# Designing a nanobody against a HicB-like antitoxin

The target is a HicB-like antitoxin domain-containing protein from Clostridia: MYKENYDFPAIIINHSSDDYEIRIYDFKEVTVYDDNLDDCYSAIQEALEGEIYKYICLNKEIPKATSIEEISLDYNQTVFNIKINTEEAIKKSKRLGVIVPKEL

The starting binder is a 119-residue nanobody: EVQLVESGGGLVQAGGSLRLSCAASGFTFSNPYSGWYRQAPGKQRVVVASIGNASNARYPDSVKGRFTISRDNAKNTVYLQMNSLKPEDTAVYYCAKLVIEGNTPKMHWGQGTQVTVSS

Backbone model:
């Protein structure tokens, strides 16, 4: 059974002005880069929604979120919990045509 | 609205010290992240200190051992103690705070305070 909402820690990495990376801690391959923080956030939200959608389609257990308190951050990093609504993630991923692989 | 006001900058001779303060005000539901950044003329704004959830302070090698970030949550104030200052530390110093607005992370910045270190 899947939850209605999920929260996952997302790490914002800022190497210099206009150089942002956002990475989902518990989904190692979910990362995006952009020179604009708002665009970077929009892209990581969409990427995470698509990843969760793939887990659901494959009837796989969604990884347990790591607590922010357990995450070590470098001097140029911050972390926040990104919230994903399951129904919206499915709806958006279908609309975008997210391809579901045979296995994760 | 969130406002961040830096103070404590000025002119100091090399080897000297300054203490910067960053007072936060406004209605805020903030992430525990606070940081100090600096921008020298013609250069990008870069982080020189950050402090997070467990009050873990972090620094790049260029300032480690000389700069100390701290915070007073009762006063909503973050500090940067700068010791053994060098001319290379000359810059506008900005405090930053991460705030979640409508599930979107926003980095808020102060107006900056000038630090000038003379040789």
């Amino acid at each position: 059974m899947y939850k209605e909402n999920y929260d996952f820690p997302a790490i914002i990495i800022n190497h210099s002005s206009d150089d942002y990376e956002i990475r989902i801690y518990d989904f190692k391959e979910v990362t995006v880069y952009d020179d604009n923080l708002d665009d970077c956030y929009s892209a990581i939200q969409e990427a995470l929604e698509g990843e969760i959608y793939k887990y659901i389609c494959l009837n796989k257990e969604i990884p347990k979120a790591t607590s922010i308190e357990e995450i070590s951050l470098d001097y140029n990093q911050t972390v926040f919990n990104i919230k994903i609504n399951t129904e919206e993630a499915i709806k958006k991923s279908k609309r975008l045509g997210v391809i579901v692989p045979k296995e994760l | 609205e969130v406002q961040l006001v830096e103070s404590g900058g000025g002119l100091v001779q090399a080897g000297g010290s300054l203490r910067l303060s960053c007072a936060a005000s406004g209605f805020t539901f903030s992430n525990p992240y606070s940081g100090w950044y600096r921008q020298a003329p013609g250069k990008q704004r870069v982080v020189v200190a950050s402090i997070g959830n467990a009050s873990n302070a972090r620094y790049p090698d260029s300032v480690k051992g000389r700069f100390t970030i701290s915070r007073d949550n009762a006063k909503n104030t973050v500090y940067l103690q700068m010791n053994s200052l060098k001319p290379e530390d000359t810059a506008v110093y900005y405090c930053a705070k991460l705030v979640i607005e409508g599930n979107t992370p926003k980095m808020h910045w102060g107006q900056g305070t000038q630090v000038t270190v003379s040789s």

The site on the target combines a helix carrying L37, D38 and Y41, strands carrying I12, T78 and F80, and a loop from L73 to N76. The binder's CDR3 meets the helix, I12 and F80, its CDR1 lies by T78, and its CDR2 and framework touch the loop. Numbering is sequential along each chain and follows no antibody scheme.

All structures and outcomes here are computed predictions, so real binding may differ.

## 1. R58Y, T104S and P105G

The first variant makes three swaps. Binder R58 in CDR2 rests against target L73 and Y75. In CDR3, T104 touches target Y41, while P105 nestles against target I12, Y41 and F80.

Predicted binding is much weaker than for the starting design, and the binder cannot be placed reliably. Glycine may loosen CDR3 and remove nonpolar contact, but the three effects cannot be separated.

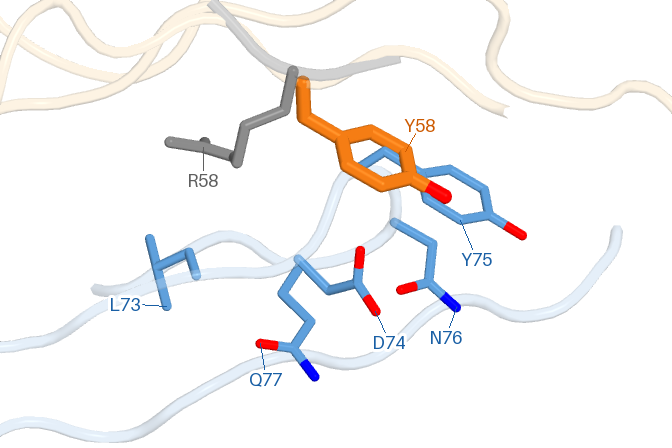
R58Y laid onto the earlier design's pose, with the old side chain gray, the new one orange and target L73 to Q77 blue. These views use one predicted model apiece and draw its polar contacts as dashes; the text goes by what most predictions agree on, which may be fewer bonds.

## 2. N31I, Y33H and P105V

In CDR1, N31 hydrogen-bonds to the backbone of target V79, and Y33 lies against target T78. Both change along with binder P105, on the hydrophobic patch around target F80.

Together, the swaps are expected to hurt badly. No dependable model of the complex emerges, leaving the cause open.

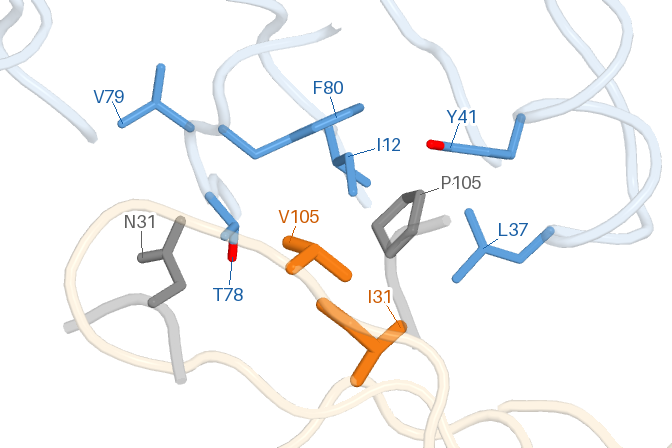
P105V and N31I with target I12, Y41, V79 and F80.

## 3. P105M

Binder P105, beside target I12, Y41 and F80, now changes alone to methionine.

Predicted binding is about the same, so the starting design stays. Methionine keeps those partners, reaches target L37 and hydrogen-bonds through its backbone to D38. However, binder N53 loses its bond to target E69, and binder N103 and T104 lose contacts with target Y41. Gains and losses plausibly cancel.

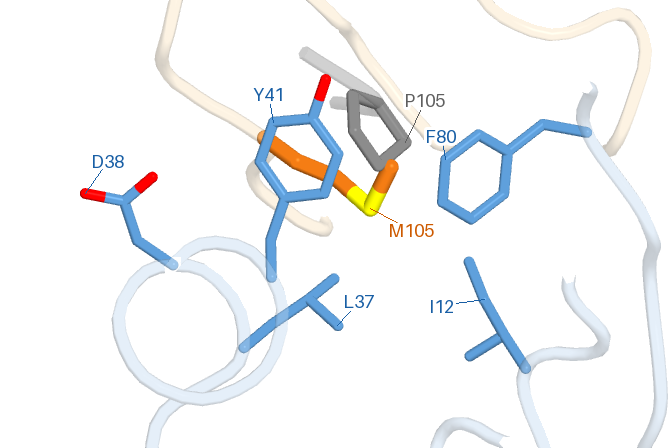
P105M with target I12, L37, D38, Y41 and F80.

## 4. T104R

CDR3 residue T104, a small polar side chain touching target Y41, becomes arginine.

Predicted binding is much stronger, making this the best design so far. Arginine still lies against target Y41 and adds a salt bridge to D38, plus hydrogen bonds to the D38 backbone and S42. Its long stem and charged tip probably suit this helix, where an aromatic ring sits near an acid. Elsewhere, binder L98 gains contact with target I12, and binder N53 loses its bond to target E69.

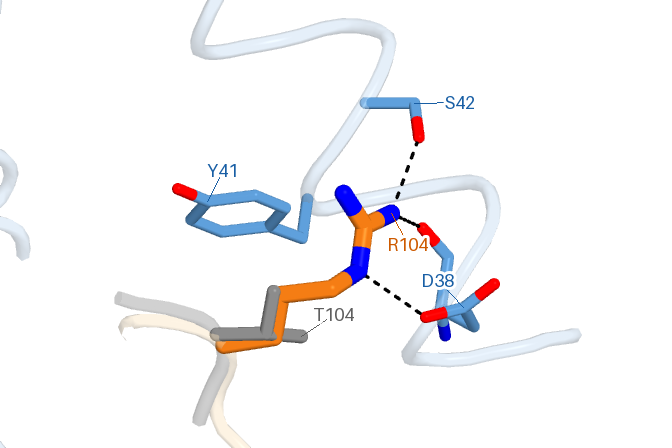
T104R with target D38, Y41 and S42.

## 5. G52I, R104D and P105A

G52 in CDR2 has no steady partner, whereas binder R104 engages target D38, Y41 and S42, and binder P105 covers the hydrophobic patch.

Swapping all three is expected to hurt greatly, and the binder's placement becomes uncertain. Aspartate could repel target D38, though either other swap may also contribute.

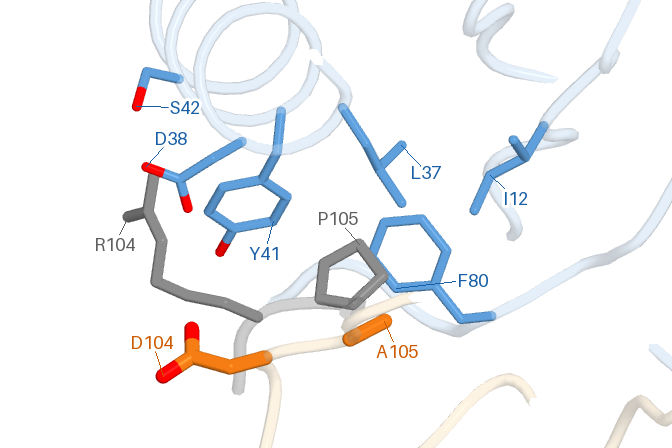
P105A and R104D laid onto the earlier design's pose, with target I12, D38, Y41, S42 and F80.

## 6. K106R

In the best design so far, K106 of CDR3 only grazes target L37 and D38. Arginine preserves its positive charge.

Predicted binding hardly changes, and lysine stays. The new side chain forms a salt bridge with target D38, perhaps adding little because binder R104 already pairs with that acid.

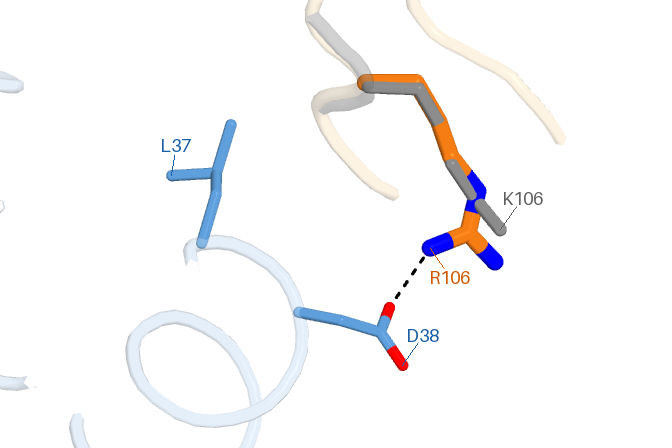
K106R with target L37 and D38.

## 7. N103W

N103 in CDR3, whose backbone hydrogen-bonds to target Y41, becomes a bulky tryptophan.

This swap is expected to hurt. Tryptophan merely brushes target Y41 and the backbone bond disappears, although binder Q44 gains a hydrogen bond to target S16. The large ring may shift CDR3 without finding a surface to cover.

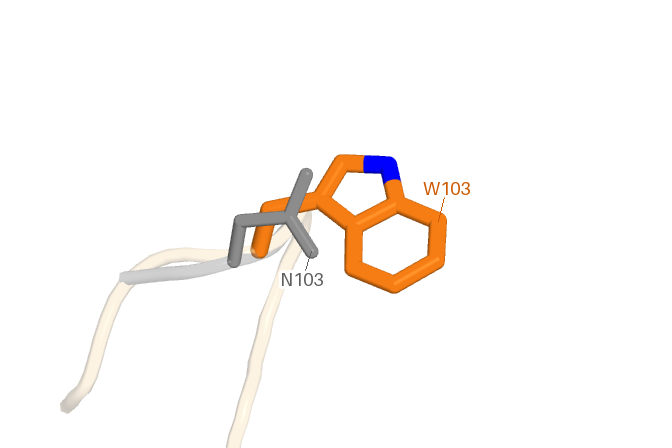
N103W, with no target residue close enough to be drawn.

## 8. A54F

A54 in CDR2 makes no steady target contact. Phenylalanine gives it an aromatic ring.

The expected effect is neutral, and the swap is not kept. The ring leans on target E69, but a charged glutamate probably offers little reward for hydrophobic contact.

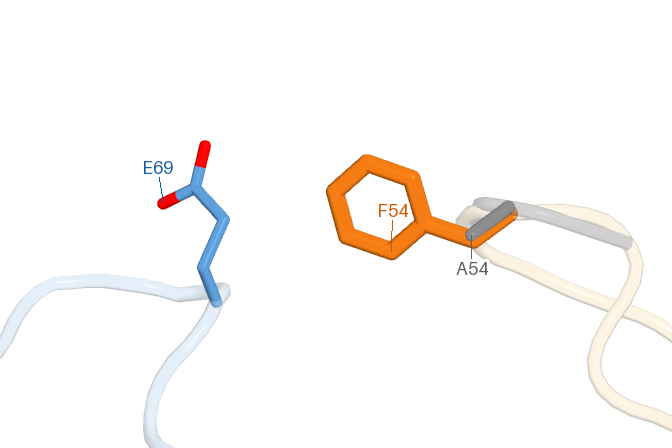
A54F with target E69.

## 9. P105V

Valine alone now replaces binder P105, which sits against target I12, Y41 and F80.

Predicted binding is far weaker, with no reliable bound arrangement. Since methionine is tolerated in the starting design, shape may matter: valine branches close to the backbone and offers neither proline's constraint nor methionine's flexible reach.

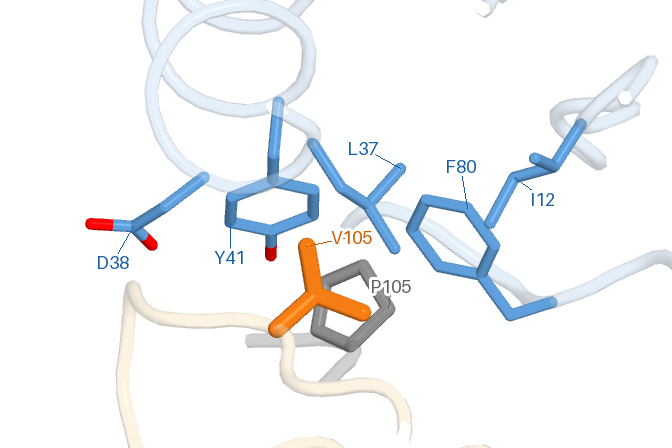
P105V with target I12, L37, D38, Y41 and F80.

## 10. P105A

The same proline on the target's hydrophobic patch is trimmed to alanine.

This is expected to hurt severely, and the modelled complex is too uncertain to read. A methyl group probably covers too little of the patch, while removing the ring frees the backbone.

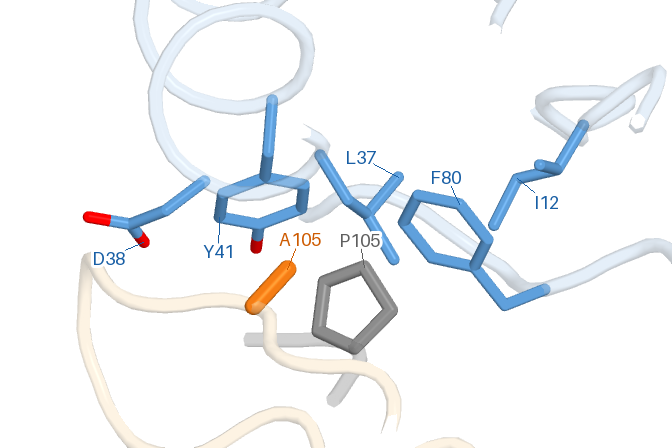
P105A with target I12, L37, D38, Y41 and F80.

## 11. Y33W, S55G and I100L

Each CDR receives one swap. Binder Y33 touches target T78, binder S55 has no steady partner, and binder I100 skims target F80.

Predicted binding stays about level, so none is carried forward. Tryptophan keeps the T78 contact, glycine finds no partner, and leucine sits more fully against F80. Binder L98 loses contact with target I12, possibly offsetting that gain.

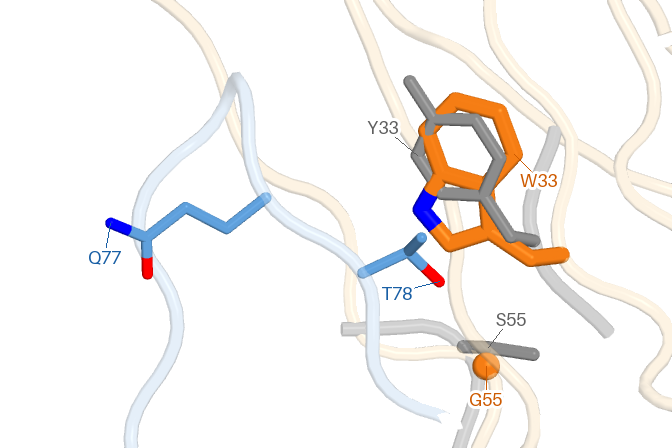
Y33W and S55G with target Q77 and T78.

## 12. S50T, N53T and M107Q

In CDR2, S50 hydrogen-bonds to the backbone of target Y75, and N53 grazes target I68. In CDR3, M107 lightly touches target Y20 and L37.

Predicted binding is weaker. Binder T50 and Q107 retain the old contacts, while T53 has none. Binder Q44 gains a bond to target S16, but binder N31 and L98 lose their contacts with target V79 and I12, respectively. These indirect losses may explain the decline, which cannot be assigned to one swap.

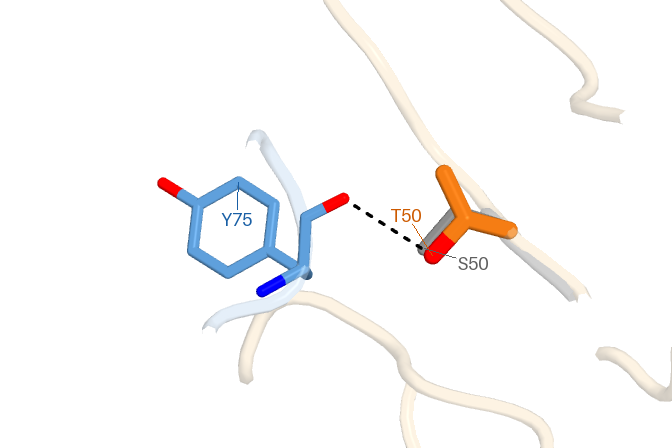
S50T with target Y75.

## 13. R104L

Binder R104 bonds to target D38 and S42 and lies along Y41. Leucine makes this position purely nonpolar.

The result is much weaker predicted binding. Only the Y41 contact remains at this position, suggesting that arginine's polar tip supplies much of its value.

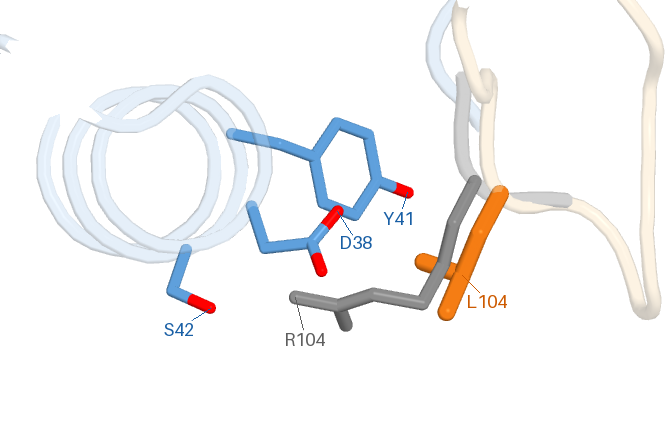
R104L with target D38, Y41 and S42.

## 14. R104V

The same arginine, spanning target D38, Y41 and S42, becomes the smaller valine.

The swap is expected to hurt, though less than leucine. Valine likewise touches Y41 and lacks the polar bonds, which probably accounts for the loss. The contacts do not explain why it fares better than leucine.

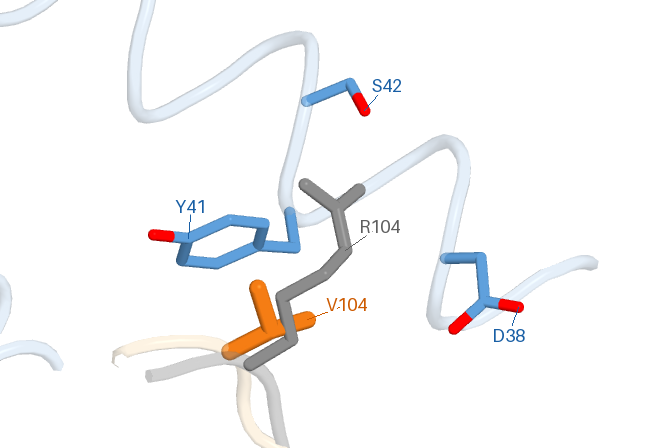
R104V with target D38, Y41 and S42.

## 15. Y33W, G52D and N53Q

Y33 in CDR1 rests on target T78. In CDR2, G52 has no steady partner and N53 just reaches target I68.

This combination is expected to help, and it joins R104 in the best design so far. Tryptophan keeps the T78 contact and hydrogen-bonds to the backbone of target Q77, while binder D52 and Q53 make no steady contact. Binder L98 now meets target T78, and binder N31 loses its bond to target V79.

The new hydrogen bond may contribute, but variant 11 also contains Y33W without that bond or a gain, so the credit belongs to the combination.

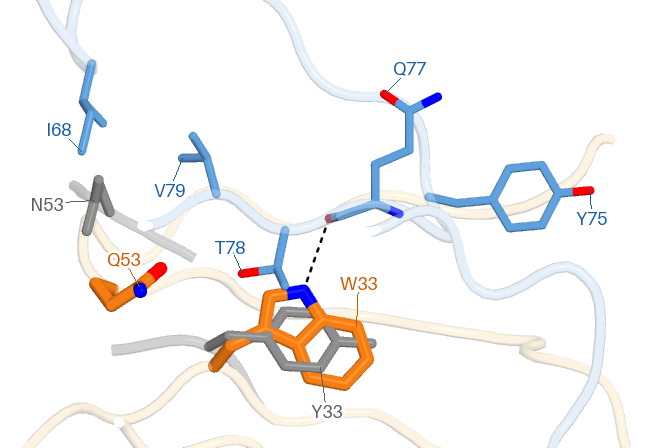
Y33W and N53Q with target I68, Y75, Q77, T78 and V79.

## 16. K106R

In the updated design, binder K106 only brushes target L37. Arginine again replaces it.

Predicted binding is essentially unchanged, and lysine stays. As in variant 6, a salt bridge forms with target D38, possibly duplicating the work of binder R104.

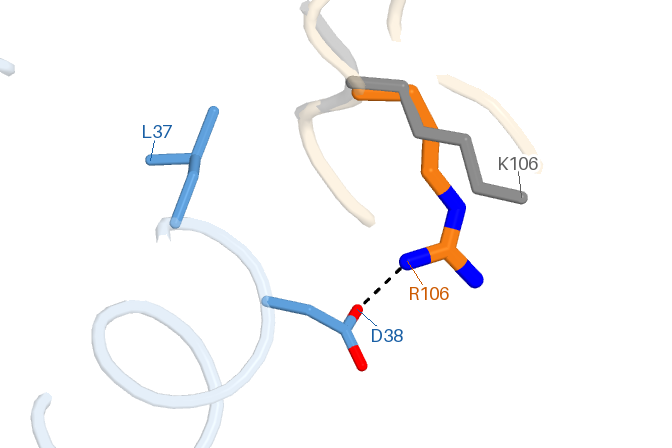
K106R with target L37 and D38.

## 17. P105Y

Tyrosine replaces binder P105, next to target I12 and the aromatic Y41 and F80.

A large loss in binding is predicted, and no trustworthy placement results. The rigid ring may be too bulky for a space to which methionine can adapt.

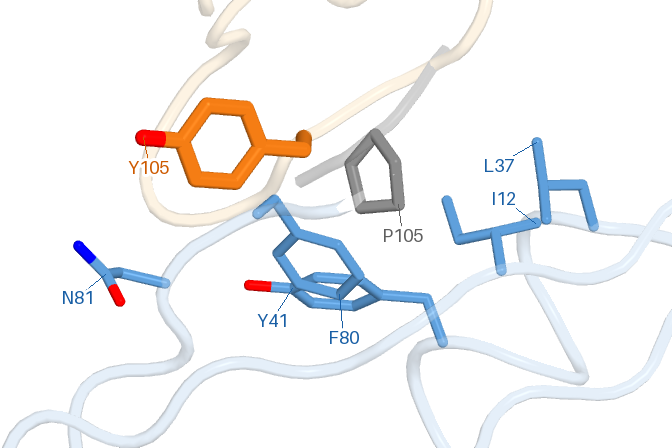
P105Y with target I12, L37, Y41, F80 and N81.

## 18. S50R, L98G and K106L

Binder S50 bonds to the backbone of target Y75. In CDR3, L98 lies against target T78 and K106 grazes target L37.

These swaps are expected to hurt greatly, leaving the binder's position unresolved. Arginine might crowd the target loop, and glycine removes a nonpolar side chain, but neither effect is isolated.

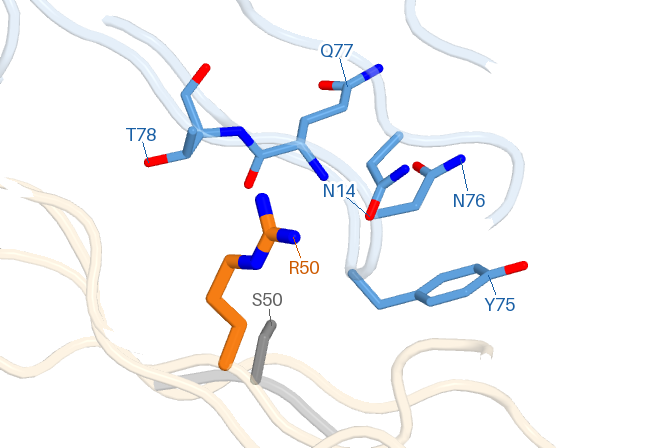
S50R with target N14 and Y75 to T78.

## 19. W33M, S50R and P105V

Binder W33 engages target Q77 and T78, binder S50 bonds to target Y75, and binder P105 covers target I12, Y41 and F80.

Predicted binding is much weaker. Methionine keeps T78 but loses the Q77 bond, arginine trades Y75 for bonds to target N14, N76 and T78, and valine touches target L37 and Y41 while leaving I12 and F80. Contacts elsewhere also shift, suggesting a rearranged interface whose new bonds fail to repay the losses.

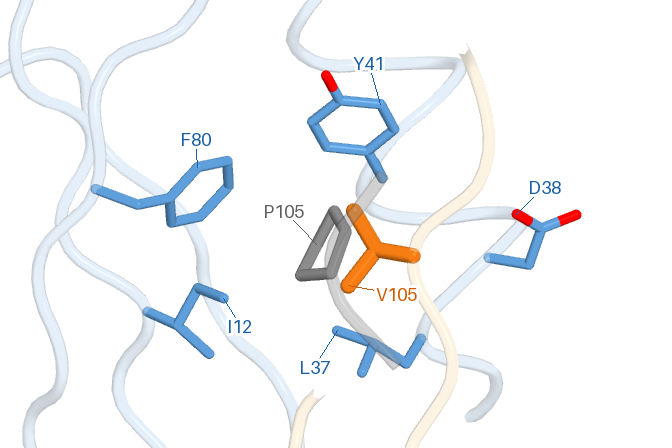
P105V with target I12, L37, D38, Y41 and F80.

## The final design

The overall best is variant 15, carrying Y33W, G52D, N53Q and T104R: EVQLVESGGGLVQAGGSLRLSCAASGFTFSNPWSGWYRQAPGKQRVVVASIDQASNARYPDSVKGRFTISRDNAKNTVYLQMNSLKPEDTAVYYCAKLVIEGNRPKMHWGQGTQVTVSS

Its predicted binding is much stronger than the starting design's, with moderate confidence in the modelled interface.

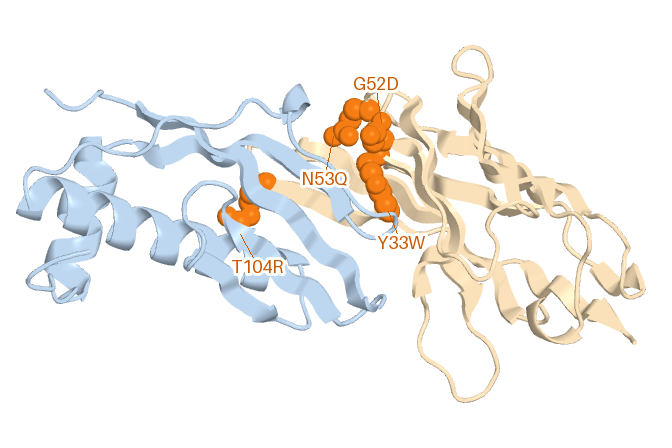
The final complex, with the target pale blue, the binder pale orange and side chains that differ from the start as orange spheres.

## What this target wants from a binder

The predictions most clearly favor arginine at binder position 104, where it can pair with target D38, hydrogen-bond to S42 and lie against Y41. Beside it, they favor proline at 105 for the patch formed by target I12, Y41 and F80. Methionine is the only tolerated replacement among those tried, and it is tested only in the starting design. Binder N103 supports this region through a backbone bond to target Y41.

Along the target's strand, tryptophan at binder position 33 is favored in combination with D52 and Q53, while nonpolar L98 and I100 cover target T78 and F80. Binder V47, S50, R58 and P60 hold the loop around target Y75, and framework residues Y37, Q44, R45 and W109 meet the target stretch from N14 to S17. These supporting contacts are modelled, but none is tested by a single swap.

Extra contacts from K106R or A54F bring no predicted gain, and S50R is suspect, although it appears only in combinations. The predictions argue most directly against tryptophan at 103, leucine or valine at 104, and alanine, valine or tyrosine at 105.